# A minibinder against a Spiribacter salinus glycosyltransferase

The target was a glycosyltransferase from Spiribacter salinus, or possibly one domain of it.

Target sequence: MKRARLVILAKTPVPGRVKSRLAASVGASAAARRYQRMLAEVACVGAATASMDERVSVGVYFSPRRHPVLDRLSHRHGFTQHAQPLGDLGARLRWIAHRELVGMDALVIIGGDCVGLSPEHLHRAFDKLHEGEDVVLAPAGDGGYTLIGLRSSARQLFLGIPWGGPDVLRRTLRQANRAGLSLYLLPTATDLDDVADLKSWRRRVGANVAWRPRAIPAYDGN

Starting binder: MAMTKEEIRREVFKLWREFKRKGGDPYEVLKKLKKLAEEAKKIGDKGLVKAIAYYIRKVKRIIASQ

In silico complex, binder last:
């Protein structure tokens, strides 16, 4: 039986540490409460995915520390909890991939605020990895991604990535190409139901055939 | 006759995908999801029942927001 691992990256959900742009508009406490609701939704998506597929186990990687909200969500759904290592996002992703792929055939990492992903998207990501795709990405509307799937630590994918900027996805695709890795694109997490956001994303990155994965038929029907 | 786990999962995904794309009556979607949950109970798959409950909750939230 092929073993699969889902990792949820979570910030400690306290005022002043999450959703800084939103906090500037609505205040730090309201932003933290909204992030906590997003975490709960993402946890439910992860739990539903693991419930549908017994090969899947789920872990939460928190930063910088544990929190009662994360403890409750992890206990409710049977998730393990782990501290994220120090470093930028690339260093953290490399470390987590190296650690988690020992004894696992596939790894999917998602953000704690990627509320647009569904259990079907996660199921498809694991299916593509099990079918032999080296990398799976779910593009975000801001030029990054909300999901990365891996079959190996693939450390080159994380080198020289301008985290937090609009070119993260494009640079990751470039690194995958340089490494000779195959790649499958899922629908964006922020607009799984919004065709307009997909069209906007494609305009920003161009009309490249590599941006239309052969195996996302449900997305093309919308 | 009893549906398989794979058939139930595929029907849940199809039902949700079509509802998101085409819309439709959320009460009919809820009814169909409940029927699929009963099929999961017939095969004794507690995990699949729990996964379908996720979708039932999402449809109920949509109904409540109308």
């Amino acid at each position: 039986m092929k073993r699969a691992r889902l990792v949820i990256l979570a910030k400690t959900p306290v005022p002043g540490r999450v959703k800084s742009r939103l906090a500037a508009s609505v205040g730090a406490s309201a932003a933290a409460r909204r992030y906590q609701r997003m975490l709960a939704e993402v946890a439910c998506v992860g739990a539903a995915t693991a419930s549908m597929d017994e090969r899947v186990s789920v872990g939460v990687y928190f930063s910088p520390r544990r929190h009662p909200v994360l403890d409750r969500l992890s206990h409710r759904h049977g998730f393990t909890q782990h501290a994220q290592p120090l470093g930028d996002l690339g260093a953290r992703l490399r470390w987590i991939a190296h650690r988690e792929l020992v004894g696992m055939d596939a790894l999917v990492i998602i953000g704690g605020d990627c509320v647009g992903l569904s259990p079907e998207h996660l199921h498809r990501a694991f299916d593509k990895l099990h079918e032999g795709e080296d990398v799976v990405l779910a593009p975000a509307g801001d030029g990054g991604y909300t999901l990365i799937g891996l079959r190996s630590s693939a450390r080159q994918l994380f080198l020289g990535i301008p985290w937090g900027g609009p070119d993260v996805l494009r640079r990751t695709l470039r690194q995958a190409n340089r490494a000779g890795l195959s790649l499958y694109l899922l629908p964006t997490a922020t607009d799984l139901d919004d065709v307009a956001d997909l069209k906007s994303w494609r305009r920003r990155v161009g009309a490249n055939v590599a941006w239309r994965p052969r195996a996302i038929p449900a997305y093309d029907g919308n | 006759m009893a549906m398989t786990k794979e058939e139930i999962r595929r029907e849940v995904f199809k039902l949700w995908r079509e509802f998101k794309r085409k819309g439709g009556d959320p009460y009919e979607v809820l009814k169909k999801l409940k029927k699929l949950a009963e099929e999961a109970k017939k095969i004794g798959d507690k995990g699949l029942v729990k996964a379908i409950a996720y979708y039932i909750r999402k449809v109920k939230r949509i109904i409540a927001s109308q």

All structures were predicted, and every binding outcome was computed from them rather than measured.

## The surface around target Met52 and Glu120

The R17Q/L48I mutant was predicted to engage the target far less strongly than the starting binder, which remained the current lead. In helix 1, binder Arg17 had formed a salt bridge with target Glu120, which neutral glutamine cannot do. In helix 3, binder Leu48 had grazed target Ser51 and Met52. The mutant could not be placed reliably, and the two mutations' effects were inseparable.

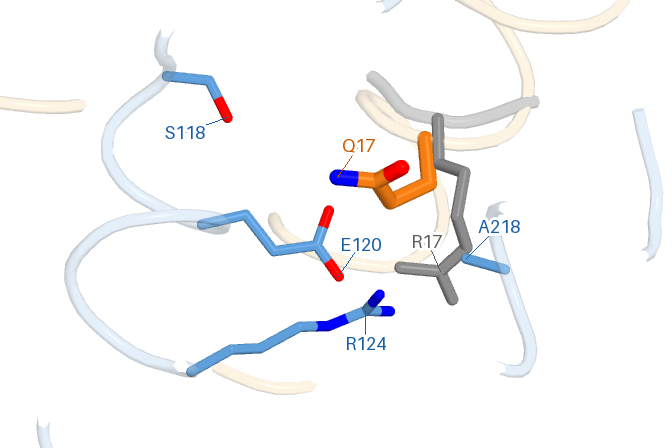
R17Q laid onto the earlier pose near target Glu120 and Arg124, with the old side chain gray, the new one orange and target residues blue. Only one of the repeated predictions is pictured each time, with dashes for its possible hydrogen bonds; only those that persist from model to model count as bonds in the text.

The computed verdict on F13Y/G47K was a large loss. Binder Phe13, in helix 1, had rested against target Met52, Pro119, Glu120 and His123, while Gly47, in helix 3, had brushed target Ser51. Both replacements added bulk and may have crowded the interface, but no dependable pose emerged to show this.

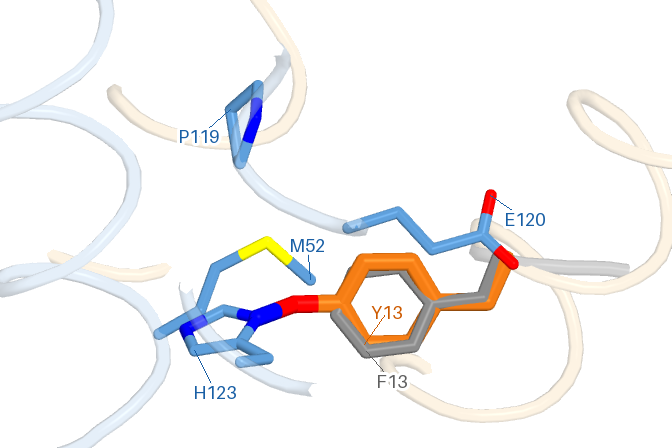
F13Y with target Met52, Pro119, Glu120 and His123.

With D45S and L48M, the binder was predicted to bind far more tightly, and this mutant became the current lead. Loop position 45 made no lasting target contact in either form, but flexible Met48 settled against target Met52, which leucine had only skimmed. The pose shifted: binder Trp16 hydrogen-bonded to target Asp191 and packed against Leu192, and binder Phe19 met target Trp201. This wider footprint probably helped, although neither mutation was tested alone.

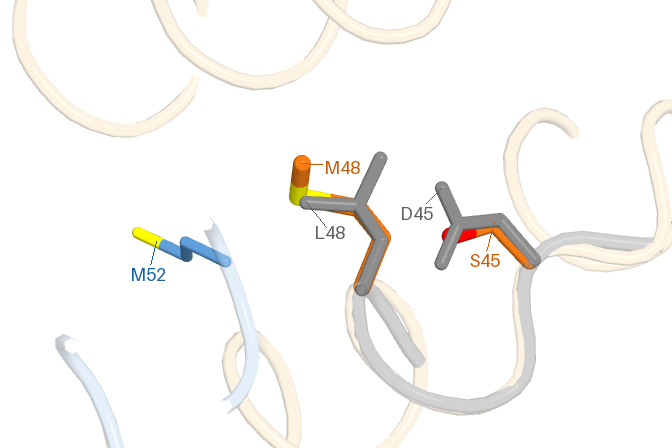
L48M and D45S with target Met52, the old binder laid onto the new pose.

## Helix 3 and neighboring helix 2

The G47K mutant engaged the target far more weakly than the current lead in the model. Lys47 pressed against target Ser51, which glycine had hardly touched, while binder Trp16 and Lys20 lost their polar bonds to target Asp191. A long side chain here apparently disturbed the fit, which may also explain the loss with F13Y/G47K.

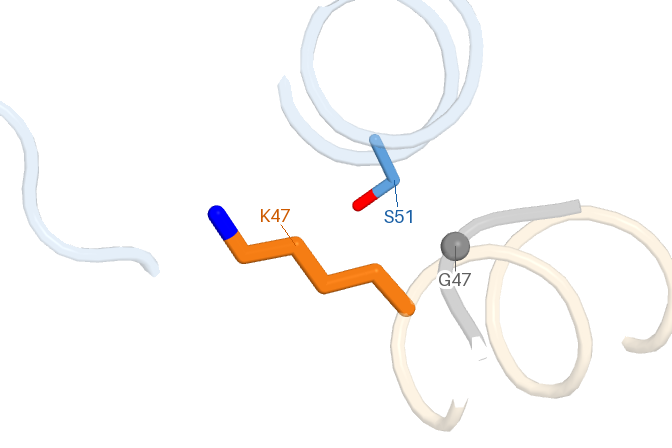
G47K beside target Ser51.

The prediction for E28Y was a loss. Neither glutamate nor tyrosine at this helix 2 position touched the target consistently, so local contacts offered no explanation. The binder nevertheless moved, giving up the contacts of its Trp16 and Phe19 with target Asp191, Leu192 and Trp201.

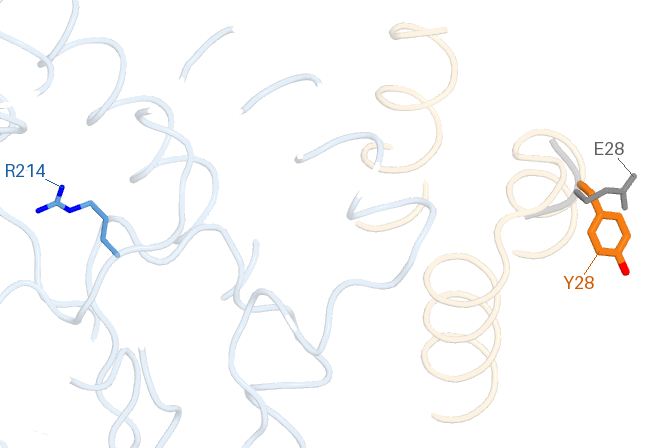
E28Y with target Arg214.

Carrying G47K and A51G, the binder was expected to bind far more loosely. Lys47 again leaned on target Ser51, and in the same helix Gly51 gave up alanine's packing against target Met52. Binder Tyr55 also left that methionine, and binder Trp16 and Lys58 lost their bonds to target Asp191. Since G47K alone had caused a large loss, this said little about A51G.

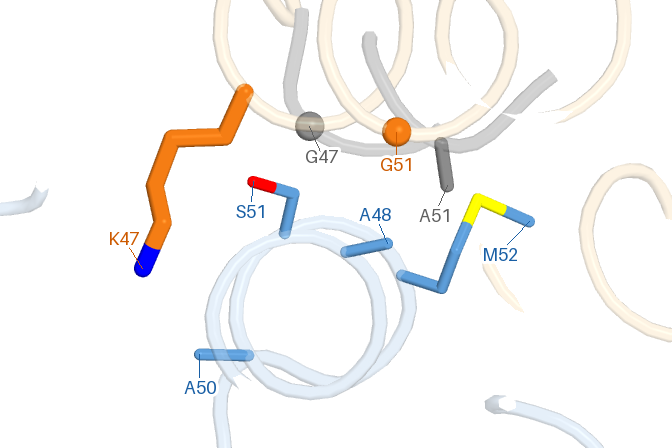
A51G and G47K with target Ala48, Ser51 and Met52.

The I52A mutant was computed to engage the target much less strongly than the current lead. Position 52, in helix 3, had no stable target contact before or after, yet the pose shifted and binder Trp16 and Lys20 lost contacts with the target loop at Asp191. Isoleucine may have supported the binder's own helical packing, which the smaller alanine could not fill out.

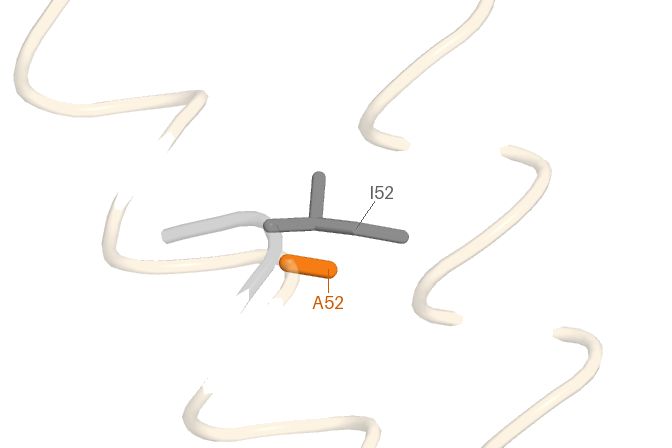
I52A, with no target residue close enough to be drawn.

## The length of helix 1

For F13I/F19W, the predicted result was a large loss. Branched isoleucine replaced the binder ring lying on target Met52, Pro119, Glu120 and His123, and a larger indole replaced the ring against target Trp201. Either change of shape could have spoiled the fit; the model gave no trustworthy pose.

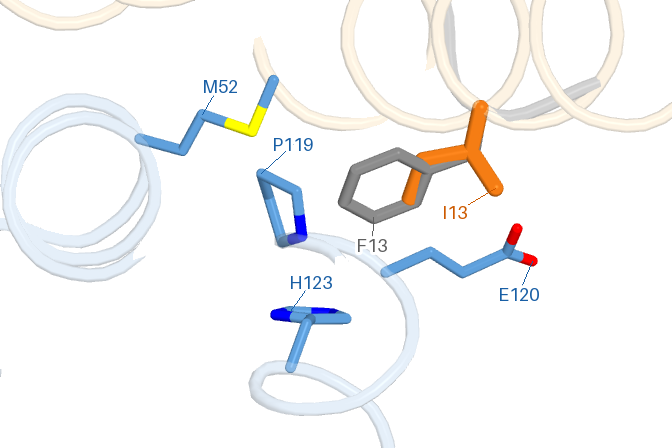
F13I laid onto the earlier pose near target Met52, Pro119, Glu120 and His123.

With R9K and R61Q, the binder was predicted to bind more loosely. Lys9 kept arginine's packing against target His123 but lacked its hydrogen bond to the target Met52 backbone. In helix 3, Gln61 lost both the salt bridge to target Glu41 and the hydrogen bond to the target Asp193 backbone. Binder Arg17 paired with Asp193 in a shifted pose, evidently without making up for these losses.

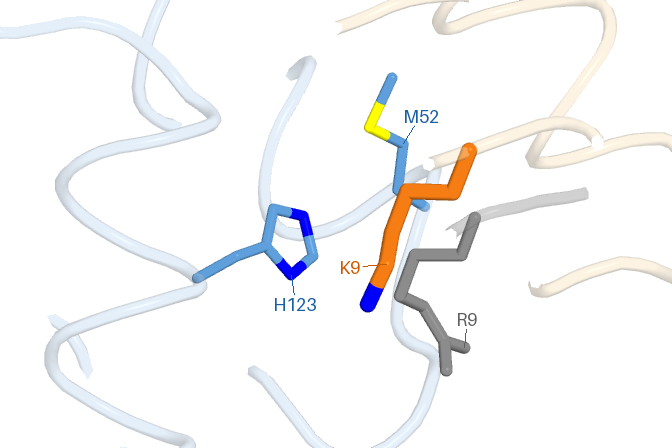
R9K with target Met52 and His123.

The F13L/F19L mutant was modelled as engaging the target far less strongly than the current lead, and had no credible pose. Leucine kept both binder positions hydrophobic but removed the flat rings facing target His123 and Trp201. Hydrophobicity alone thus seemed insufficient at one or both sites.

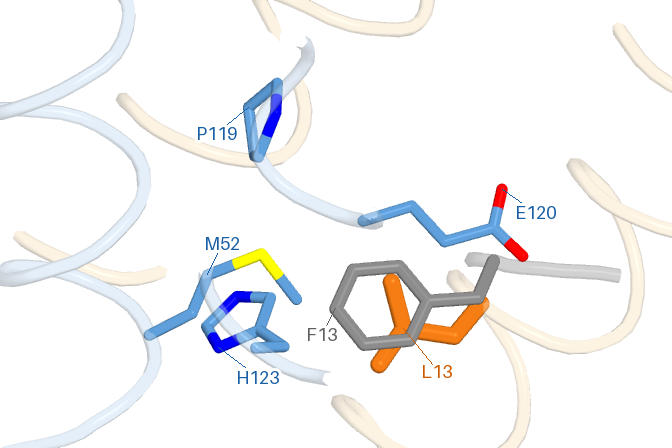
F13L with target Met52, Pro119, Glu120 and His123.

The computed outcome for K20H was a loss. Binder Lys20 had packed along target Asp191 and Leu192 and formed a salt bridge with the aspartate. Histidine, shorter and mostly uncharged, kept only the backbone hydrogen bond to target Trp201, suggesting that this site favored lysine's reach and charge.

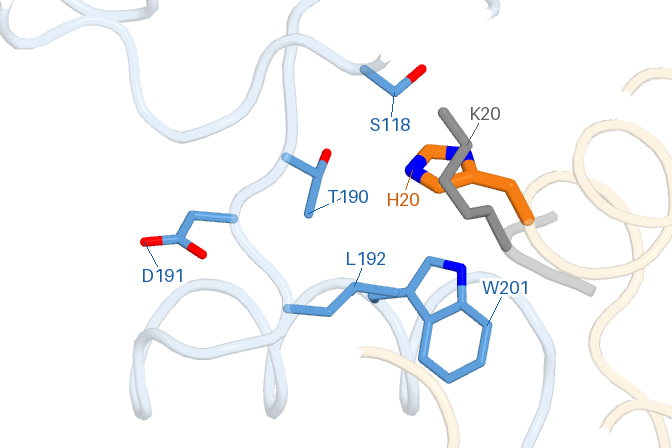
K20H with target Asp191, Leu192 and Trp201.

## The target helix from Glu41 to Met52 and the Leu192 patch

With K50F and A51G, the binder was predicted to bind more tightly, making this mutant the current lead. In helix 3, Lys50 had scarcely reached target Ser51, whereas Phe50 covered target Ala47 and Ala48, a nonpolar surface suited to a ring. Gly51 surrendered alanine's packing on target Met52, perhaps allowing a closer approach. Binder Tyr55 gained hydrogen bonds to target Ser118 and the Glu120 backbone, while binder Trp16 and Lys20 released target Asp191. The credit belonged to the pair.

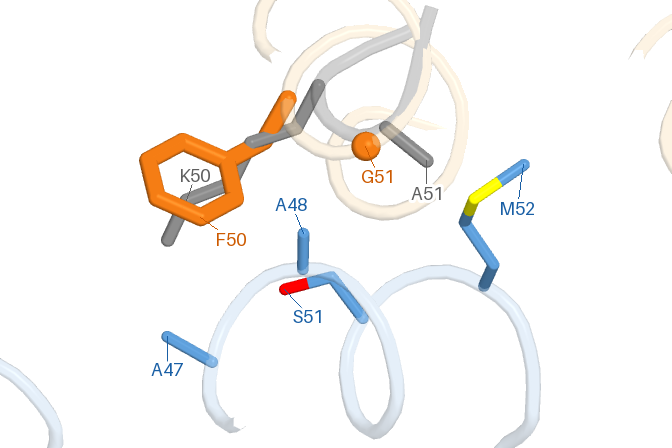
K50F and A51G with target Ala47, Ala48, Ser51 and Met52.

The K20R/K58Q mutant was expected to engage the target far less strongly than the current lead. Arg20 still touched target Leu192 but lost its backbone bond to Trp201 and paired with Glu120, near the like-charged Arg124. In helix 3, Gln58 could not keep lysine's salt bridges to target Glu41 and Asp193. Losing those anchors may have contributed to the shifted pose, which also separated binder Phe19 from target Trp201.

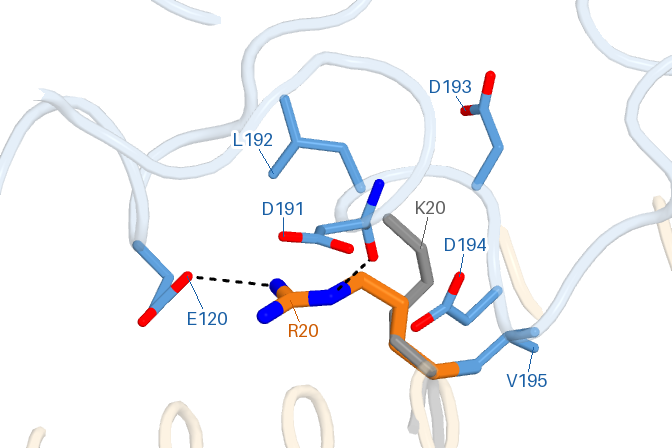
K20R with target Glu120, Leu192 and Val195, the old binder laid onto the new pose.

The prediction for R17K/I52L was a large loss. Lys17 still lay against target Glu120 but lost the salt bridge and sat near the positive target Arg124. Leu52 lost isoleucine's faint contact with target Met52, and binder Tyr55 left target Ser118. Both mutations were conservative, so side-chain geometry probably mattered at one or both positions.

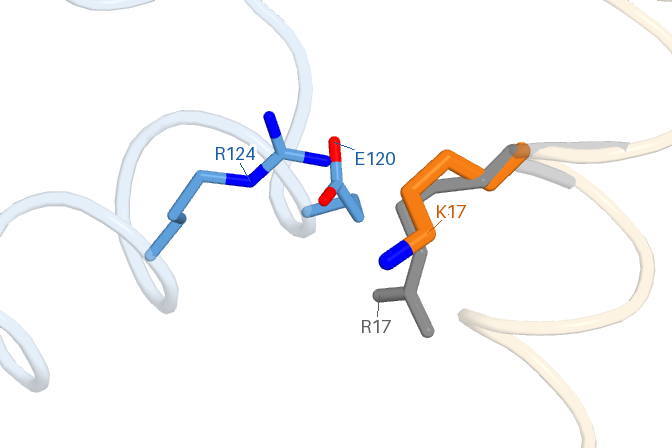
R17K with target Glu120 and Arg124.

With P26G and F50R, the binder was predicted to bind about as before, and the current lead was kept. In helix 2, Gly26 lost proline's packing on target Trp211, while Arg50 left the two target alanines and only brushed Ser51. In the shifted pose binder Phe19 left target Trp201, but binder Tyr54 gained a hydrogen bond to target Glu41 and Tyr55 packed against target Met52, possibly compensating.

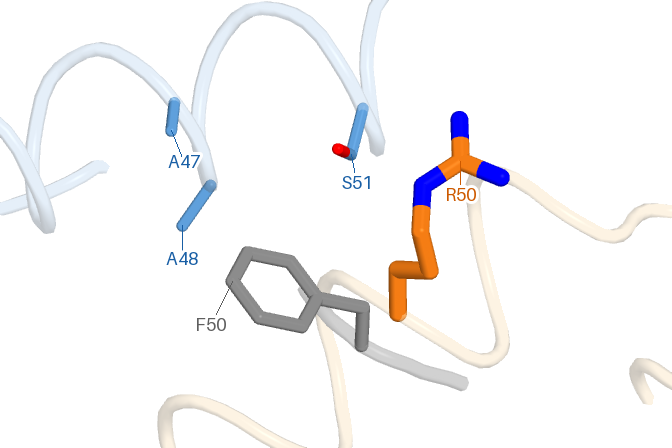
F50R with target Ala47, Ala48 and Ser51.

## Helix 1 opposite target Glu120 and His123

The R17E mutant engaged the target less strongly than the current lead in the prediction. The salt bridge to target Glu120 became a meeting of two negative charges, the likely cause. Binder Trp16 and Lys20 regained their bonds to target Asp191, but binder Tyr55 lost target Ser118.

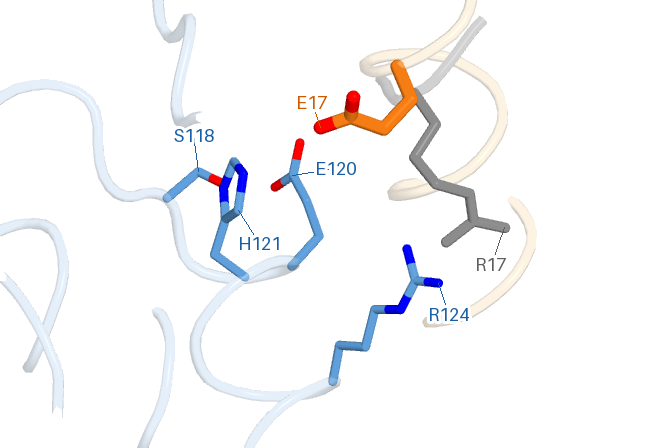
R17E with target Ser118, Glu120 and Arg124.

The computed verdict on F13N was a gain, and this mutant became the current lead. Asn13 gave up phenylalanine's packing against target Met52 and Pro119, stayed against Glu120 and added a hydrogen bond to His123. The backbones of binder Gly47 and Gly51 also bonded to target Ser51. A compact amide seemed to suit this partly polar site. Tyrosine, isoleucine and leucine had appeared here only alongside other mutations, so their own effects remained uncertain.

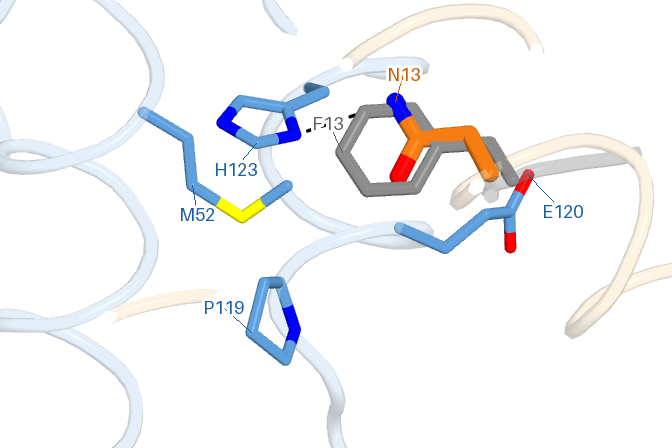
F13N with target Met52, Pro119, Glu120 and His123.

## The whole interface

The best design carried F13N, D45S, L48M, K50F and A51G. It had a confidently modelled interface and was predicted to bind far more strongly than the starting binder.

Final binder: MAMTKEEIRREVNKLWREFKRKGGDPYEVLKKLKKLAEEAKKIGSKGMVFGIAYYIRKVKRIIASQ

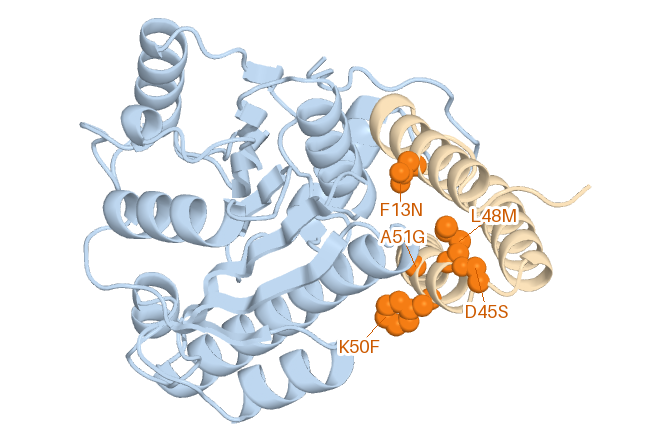
The final complex, with the target pale blue, the binder pale orange and side chains that differ from the start as orange spheres.

The predictions favored a nonpolar center: binder Val12 and Met48 on target Met52, Tyr54 and Tyr55 on target Pro119, and Phe50 on target Ala47 and Ala48, although that ring was replaceable in one double mutant. Glycines at binder positions 47 and 51 lay close to target Ser51. On the other flank, binder Phe19 met target Trp201, and Lys20 and Ile62 covered target Leu192.

Around this center, the models favored matched polar groups: binder Arg9 for the target Met52 backbone, Asn13 for target His123, Arg17 for target Glu120, and Lys58 and Arg61 for the acidic patch of target Glu41 and Asp193. They disfavored lysine at binder position 47, a negative charge at 17, histidine at 20, and the double mutants that neutralized 58 or 61. They also argued against shrinking Ile52 or replacing Glu28 with tyrosine, even though neither position held the target directly.